The binder covered a greasy pocket between the β-strands of lymphocyte antigen 96 (MD-2), along with the loops and charged residues at its rim. A 64-residue minibinder, the starting design laid its first helix along this pocket and rested its second against one edge. All structures and binding effects here were computed, not measured, and may be mistaken.

Target sequence: MLPFLFFSTLFSSIFTEAQKQYWVCNSSDASISYTYCDKMQYPISINVNPCIELKRSKGLLHIFYIPRRDLKQLYFNLYITVNTMNLPKRKEVICRGSDDDYSFCRALKGETVNTTISFSFKGIKFSKGKYKCVVEAISGSPEEMLFCLEFVILHQPNSN

Starting binder sequence: NNNLMAAAAFILNIVLAIQEKRLRRRIRERLRAQGQEDIDEEEVDELLEEEKFRIIQEYVEQAQ

Predicted structure:
Amino acid sequence: MLPFLFFSTLFSSIFTEAQKQYWVCNSSDASISYTYCDKMQYPISINVNPCIELKRSKGLLHIFYIPRRDLKQLYFNLYITVNTMNLPKRKEVICRGSDDDYSFCRALKGETVNTTISFSFKGIKFSKGKYKCVVEAISGSPEEMLFCLEFVILHQPNSN
Amino acid sequence: NNNLMAAAAFILNIVLAIQEKRLRRRIRERLRAQGQEDIDEEEVDELLEEEKFRIIQEYVEQAQ
Repeated sequence: MLPFLFFSTLFSSIFTEAQKQYWVCNSSDASISYTYCDKMQYPISINVNPCIELKRSKGLLHIFYIPRRDLKQLYFNLYITVNTMNLPKRKEVICRGSDDDYSFCRALKGETVNTTISFSFKGIKFSKGKYKCVVEAISGSPEEMLFCLEFVILHQPNSN
Repeated sequence: NNNLMAAAAFILNIVLAIQEKRLRRRIRERLRAQGQEDIDEEEVDELLEEEKFRIIQEYVEQAQ
């Protein structure tokens, strides 16, 4: 028990120093990056590989995460900014706590979530510009923030 | 305005993809409630894209 407790303490220090993590990918027409929000304590790995080309209609989102509490009753708060304009805060319920369609909603504290989600977007014309989104993930009762990511998407079309 | 629609569309399409299985189930339930015995998955695909677009459009309208 004591050696395990020593390892856990050292491991926690390492995680604390890794909280402000920067991820970047570049495609022919976009750069997507994120950092942890200032209040973020524990790591999460999210990436889009291959990086999204905004002129295409599809992408794959890869998530690796070891939650610090059960994922039931999970929702996102979304804060979207275009230039200096803020869209209204949007709440999206991801796990309802019962009758959930997603196996990751049944993940318990300490279990690995390693999943790939396909997504698509069609008929959308992206203006050249910089887009920001903060994703705040909140779970449980009492509610607690699981992770918080600040995404920046830079659209730089390479066509005429 | 186009920038608002583009930003909302990009972000929400990814978030709604996380919920895609739930959205498809609700669409199938609606079609069955309308009396369809066999569900046409191509129709479900079309309705899913329409529903996602409607959600995004309503969100952008709230910002105005």

The first candidate changed N to L at position 2, A to G at position 6 and R to E at position 22. Predicted affinity fell. Binder R22 had formed salt bridges with target D100 and D101 and a hydrogen bond to the I94 backbone. Glutamate paired with target R96 instead, but faced the like charge of D101. Glycine, a poor helix former, also loosened the contact with target F126. The starting design remained the current lead.

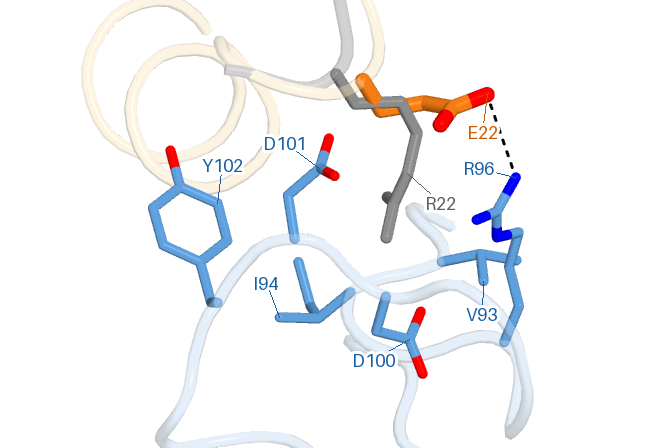
R to E at position 22 near target R96, D100 and D101, with the old side chain gray, the new one orange and target residues blue. Each close-up shows one of several predicted models, with close polar atoms joined by dashes; the description keeps to bonds found in a majority of the models.

Substituting N to D at position 2 and Q to K at position 19 was expected to enhance affinity. Lysine turned a hydrogen bond with target E92 into a salt bridge and reached the backbone of V93, while binder D2 only grazed target S127. The charge pair was the likelier cause, and both substitutions entered the lead.

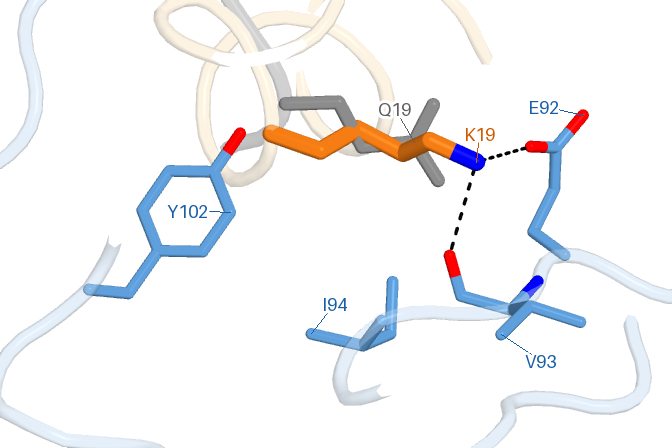
Q to K at position 19, with target E92, V93, I94 and Y102.

Next came F to I at position 10, R to K at position 24 and I to D at position 55. This candidate came out ahead in the prediction and became the current lead. The smaller isoleucine kept target L54 and F126 and added Y131, though it gave up I52, F121 and I153. Aspartate formed a salt bridge with target R90, which the old isoleucine had scarcely reached, despite lying near E92. Binder position 24 made no lasting contact, and either of the other changes could have supplied the gain.

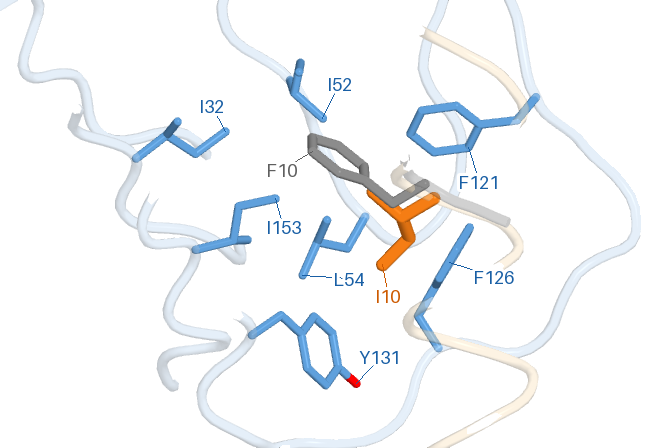
F to I at position 10 among target L54, F121, F126 and Y131.

With N to P at position 3, A to I at position 17 and K to R at position 19, predicted affinity dropped. Arginine retained the salt bridge to target E92, but lost the V93 hydrogen bond and approached the positive R90, suggesting that charge alone was insufficient. Proline gave up a hydrogen bond to target S127, and isoleucine met F119 as alanine had.

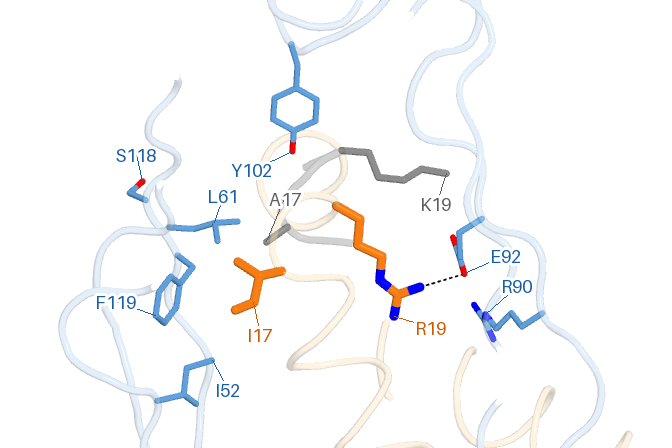
K to R at position 19 and A to I at position 17, with target R90, E92 and F119.

Changing N to A at position 3, A to S at position 6 and I to V at position 11 was predicted to stabilize the complex. Binder N3 lost its hydrogen bond to target S127, but the new serine bonded to that residue's backbone and lay against both F126 and Y131. Valine preserved the contacts with target I80 and C133. Serine's small polar side chain plausibly suited this loop, and all three substitutions were carried forward.

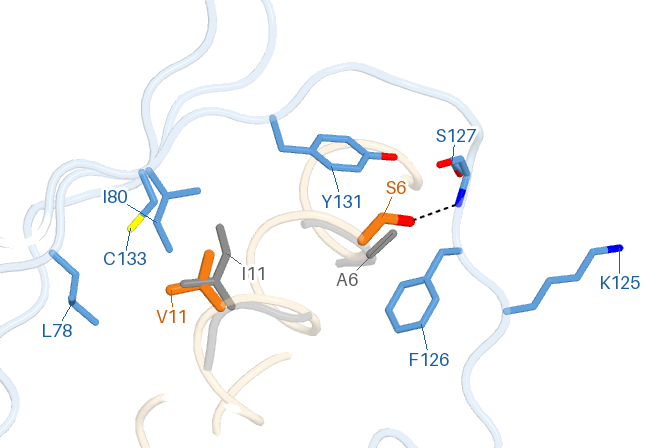
A to S at position 6 and I to V at position 11, with target I80, F126, S127, Y131 and C133.

A candidate bearing A to L at position 7, L to V at position 12 and L to Y at position 16 came out behind in the prediction. Valine largely withdrew from target R90, and tyrosine only brushed it. Leucine added target I80 and V82, but binder S6 lost S127 and Y131, so the extra bulk may have displaced the helix.

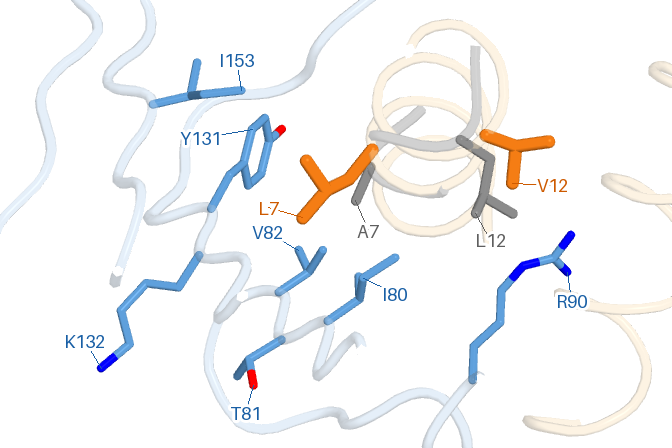
A to L at position 7 and L to V at position 12, with target I80, V82, R90 and Y131.

The substitutions D to Q at position 2, K to I at position 19 and D to W at position 55 were expected to reduce affinity. Nonpolar contacts replaced the salt bridges to target E92 and R90. A new hydrogen bond from glutamine to the target K125 backbone apparently could not compensate.

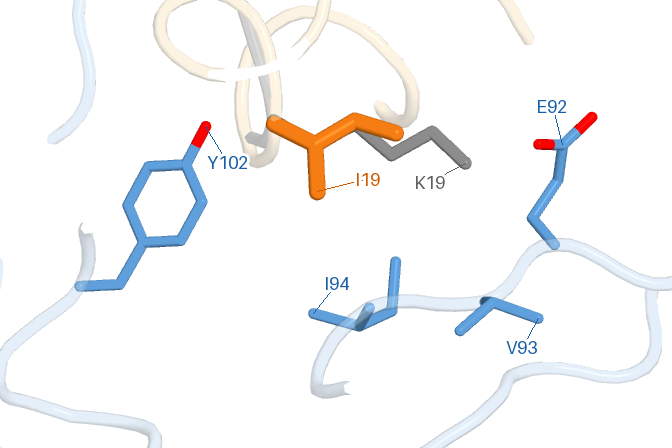
K to I at position 19, with target E92, V93, I94 and Y102.

Predicted affinity held steady after A to R at position 3 and Y to F at position 59, so the lead stood. Arginine leaned on target V82. Phenylalanine lost target I80 and the hydrogen bond to the P88 backbone, yet still covered L87, P88 and R90, suggesting that the ring mattered more than the hydroxyl.

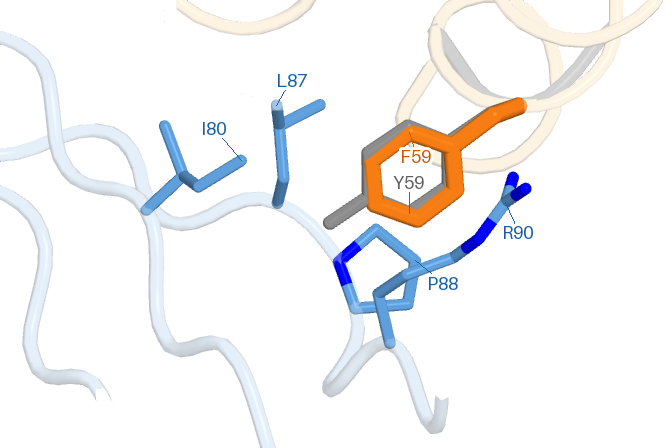
Y to F at position 59, with target I80, L87, P88 and R90.

Combining A to S at position 7, I to Q at position 14 and R to Y at position 26 was predicted to destabilize the complex. Binder I14 had rested against target F119 and F121. Glutamine left both for I52, putting a polar amide in greasy surroundings. That probably outweighed serine's added contact with target V82 and tyrosine's hydrogen bond to R96.

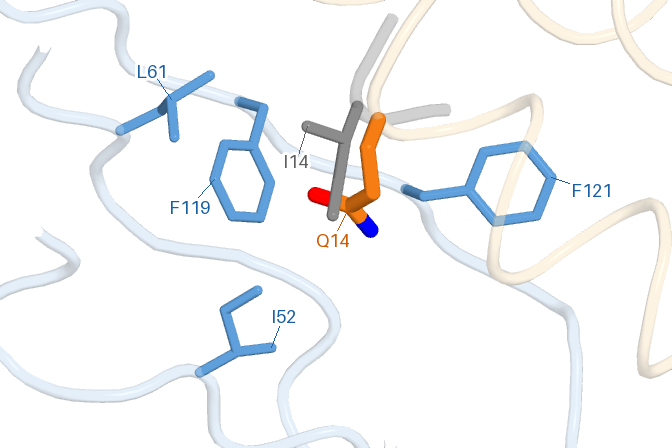
I to Q at position 14, with target I52, F119 and F121.

For D to H at position 2, I to L at position 14 and K to A at position 19, predicted affinity fell sharply. Alanine could reach neither target E92 nor V93. Leucine, though as hydrophobic as isoleucine, traded target F119 for I52, hinting that shape also counted. Histidine made no stable contact.

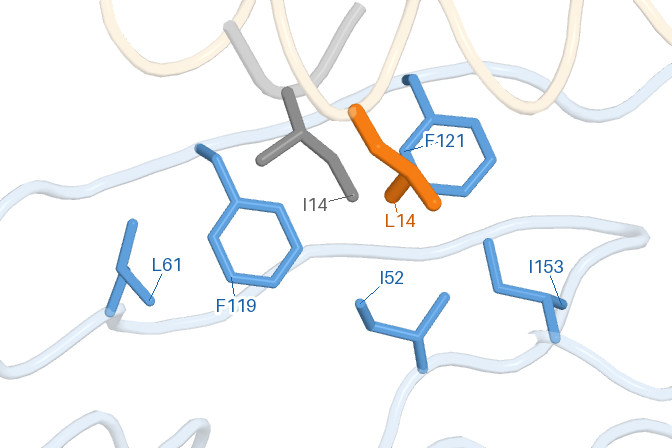
I to L at position 14, with target I52, F119 and F121.

Another candidate carried A to G at position 3, L to Y at position 4 and A to V at position 63. It finished level with the current lead in the prediction and was not kept. Each new residue met the same partners as before, with tyrosine covering target V82, M85 and L87, a patch that seemed to have room for a ring.

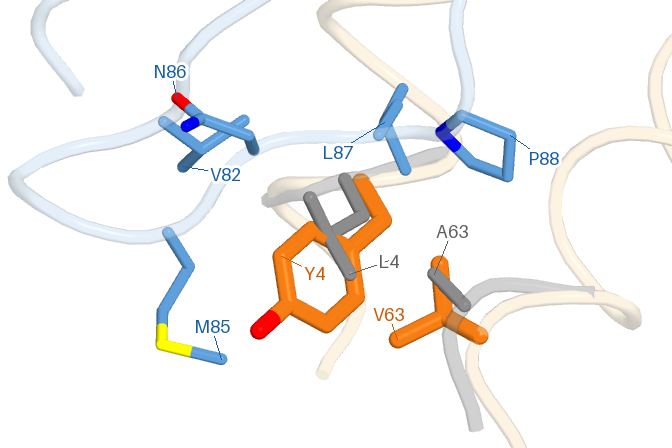
L to Y at position 4 and A to V at position 63, with target V82, M85 and L87.

Introducing L to V at position 4 and Y to V at position 59 lowered predicted affinity. Binder V4 kept only target L87, and binder V59 only R90. The short side chains presumably left too much of this hydrophobic edge uncovered.

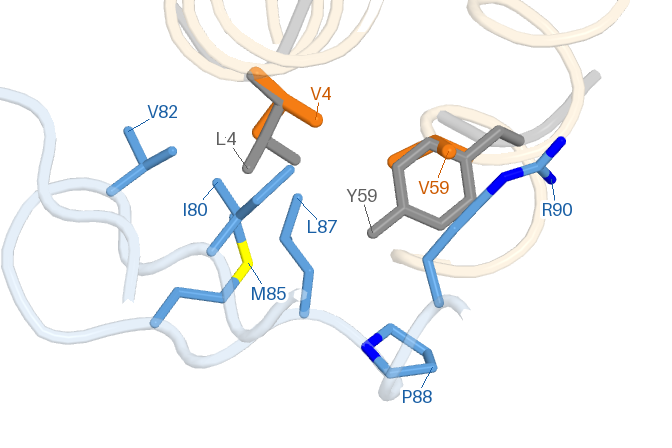
Y to V at position 59 and L to V at position 4, with target V82, M85, L87, P88 and R90.

The pair A to Y at position 9 and V to I at position 11 left predicted affinity essentially unchanged and was not adopted. Tyrosine spread over target F121, I124 and F126 and bonded to the K122 backbone, while isoleucine matched valine's contacts. Losses elsewhere, at target I153 and I80, may have offset the additions.

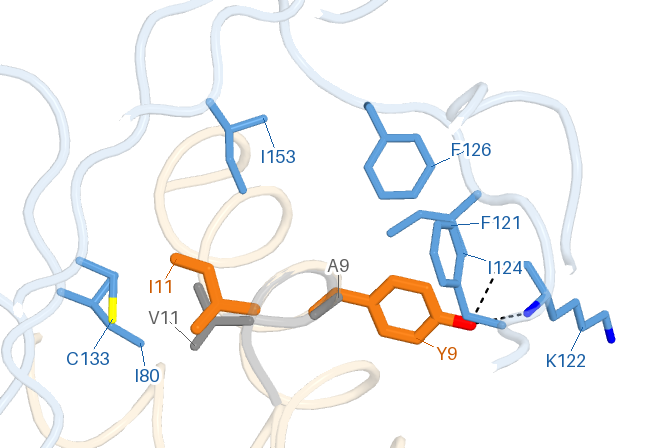
A to Y at position 9 and V to I at position 11, with target I80, F121, I124, F126 and C133.

Together, A to I at position 9, L to E at position 12 and Q to H at position 62 were expected to reduce affinity greatly. Isoleucine settled against target I124 and F126, and histidine, like glutamine, only skimmed P88. Glutamate gained a salt bridge to target R90 but sat near E92. Repulsion and the cost of shielding a charge from water were possible causes, though the contacts did not explain so large a drop.

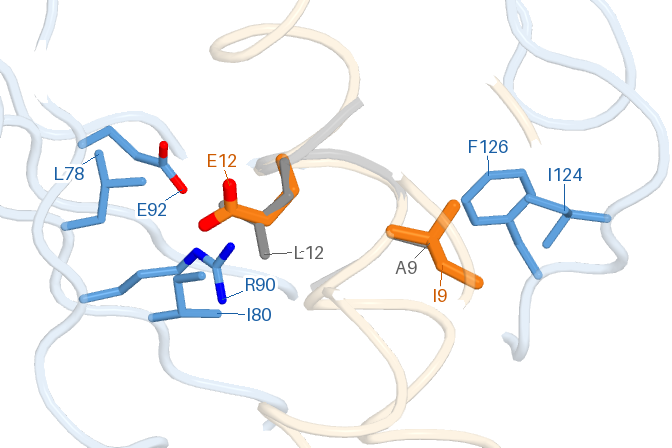
L to E at position 12 and A to I at position 9, with target R90, E92, I124 and F126.

The candidate with A to K at position 3, I to N at position 10 and V to A at position 60 came out far behind in the prediction. The other two positions had only marginal contacts, but binder I10 had fitted among target L54, F126, Y131 and I153. Asparagine kept only F126, and its amide was probably ill suited to this oily recess.

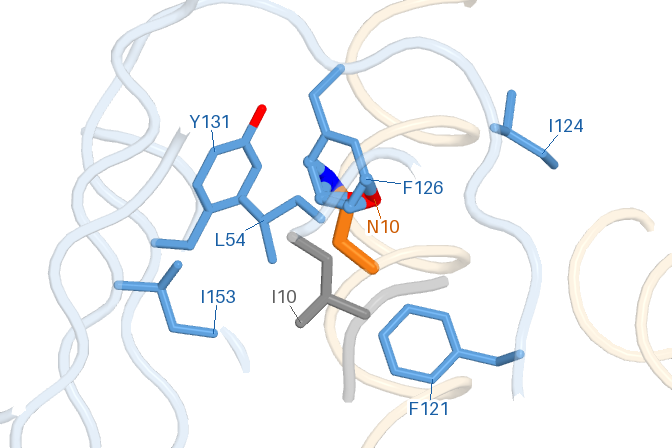
I to N at position 10, with target L54, F126, Y131 and I153.

Changing A to I at position 7, R to K at position 25 and Y to D at position 59 was predicted to destabilize the complex severely. The binder could not be placed reliably, so its new contacts were unknown. Crowding beside target Y131, or a charge replacing the ring over L87 and P88, might have been responsible.

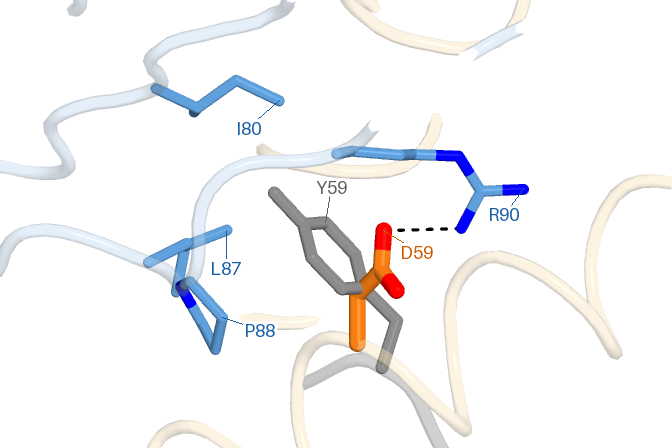
Y to D at position 59, with target I80, L87, P88 and R90.

Little happened to predicted affinity with L to I at position 4 and I to L at position 18, and the lead was retained. Isoleucine lost target V82, while leucine kept F76 and I117 and added I94. Both sites appeared to tolerate a hydrophobic exchange of equal size.

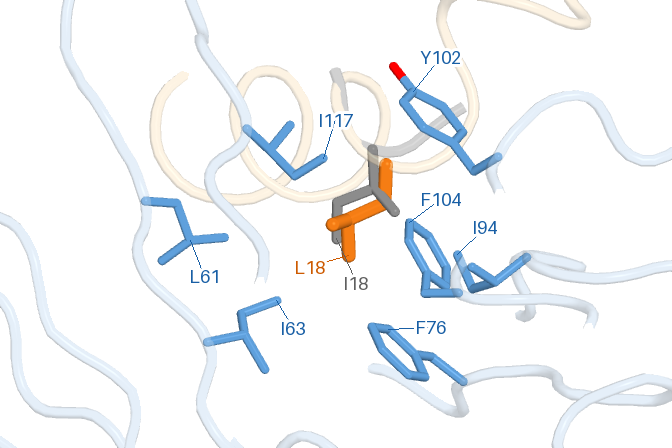
I to L at position 18, with target F76, I94 and I117.

Substituting V to P at position 11, L to W at position 12 and R to F at position 26 made predicted affinity fall steeply. Proline still touched target I80 and C133, tryptophan still touched R90, and phenylalanine found no partner. Proline removes a backbone hydrogen bond and may have bent the helix, consistent with binder I10 losing target Y131 and binder I14 losing F121.

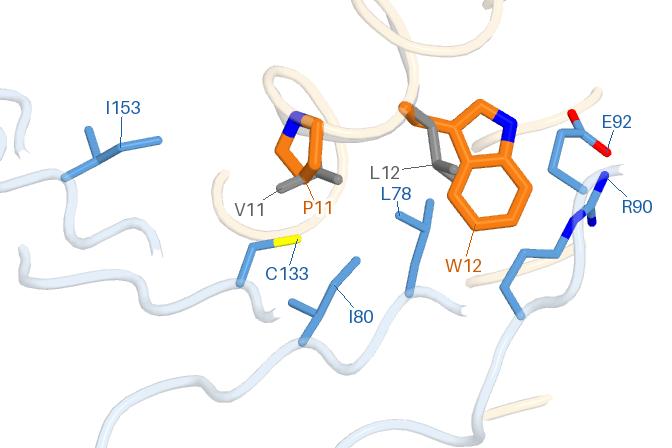
V to P at position 11 and L to W at position 12, with target I80, R90 and C133.

The best design was therefore the fifth candidate, which carried D2, A3, S6, I10, V11, K19, K24 and D55. It came out far ahead of the start in the prediction, with a confidently modelled interface.

Final binder sequence: NDALMSAAAIVLNIVLAIKEKRLKRRIRERLRAQGQEDIDEEEVDELLEEEKFRDIQEYVEQAQ

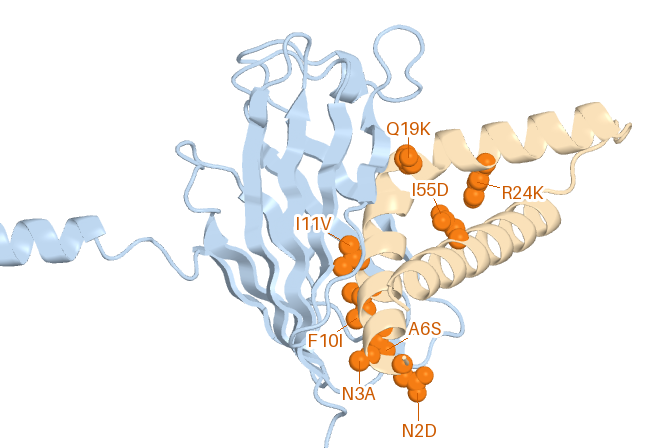
The whole final complex, with the target pale blue, the binder pale orange and side chains that differ from the start as orange spheres.

Because substitutions came in groups, individual preferences remained inferences. The predictions favored an unbroken first helix with hydrophobic side chains facing the pocket: isoleucine at binder positions 10 and 14, valine or isoleucine at 11, leucine at 12, and isoleucine or leucine at 18. Near target S127 and Y131, they favored small residues, serine at 6 and alanine at 7. The edge around target L87 suited a sizeable hydrophobic residue at 4 and an aromatic ring at 59.

At the rim, the predictions favored lysine at binder position 19 for target E92, arginine at 22 for D101 and aspartate at 55 for R90. They disfavored polar residues at 10 and 14, glutamate at 12 or 22, bulk at 7, short side chains at 59 and proline within the binding helix.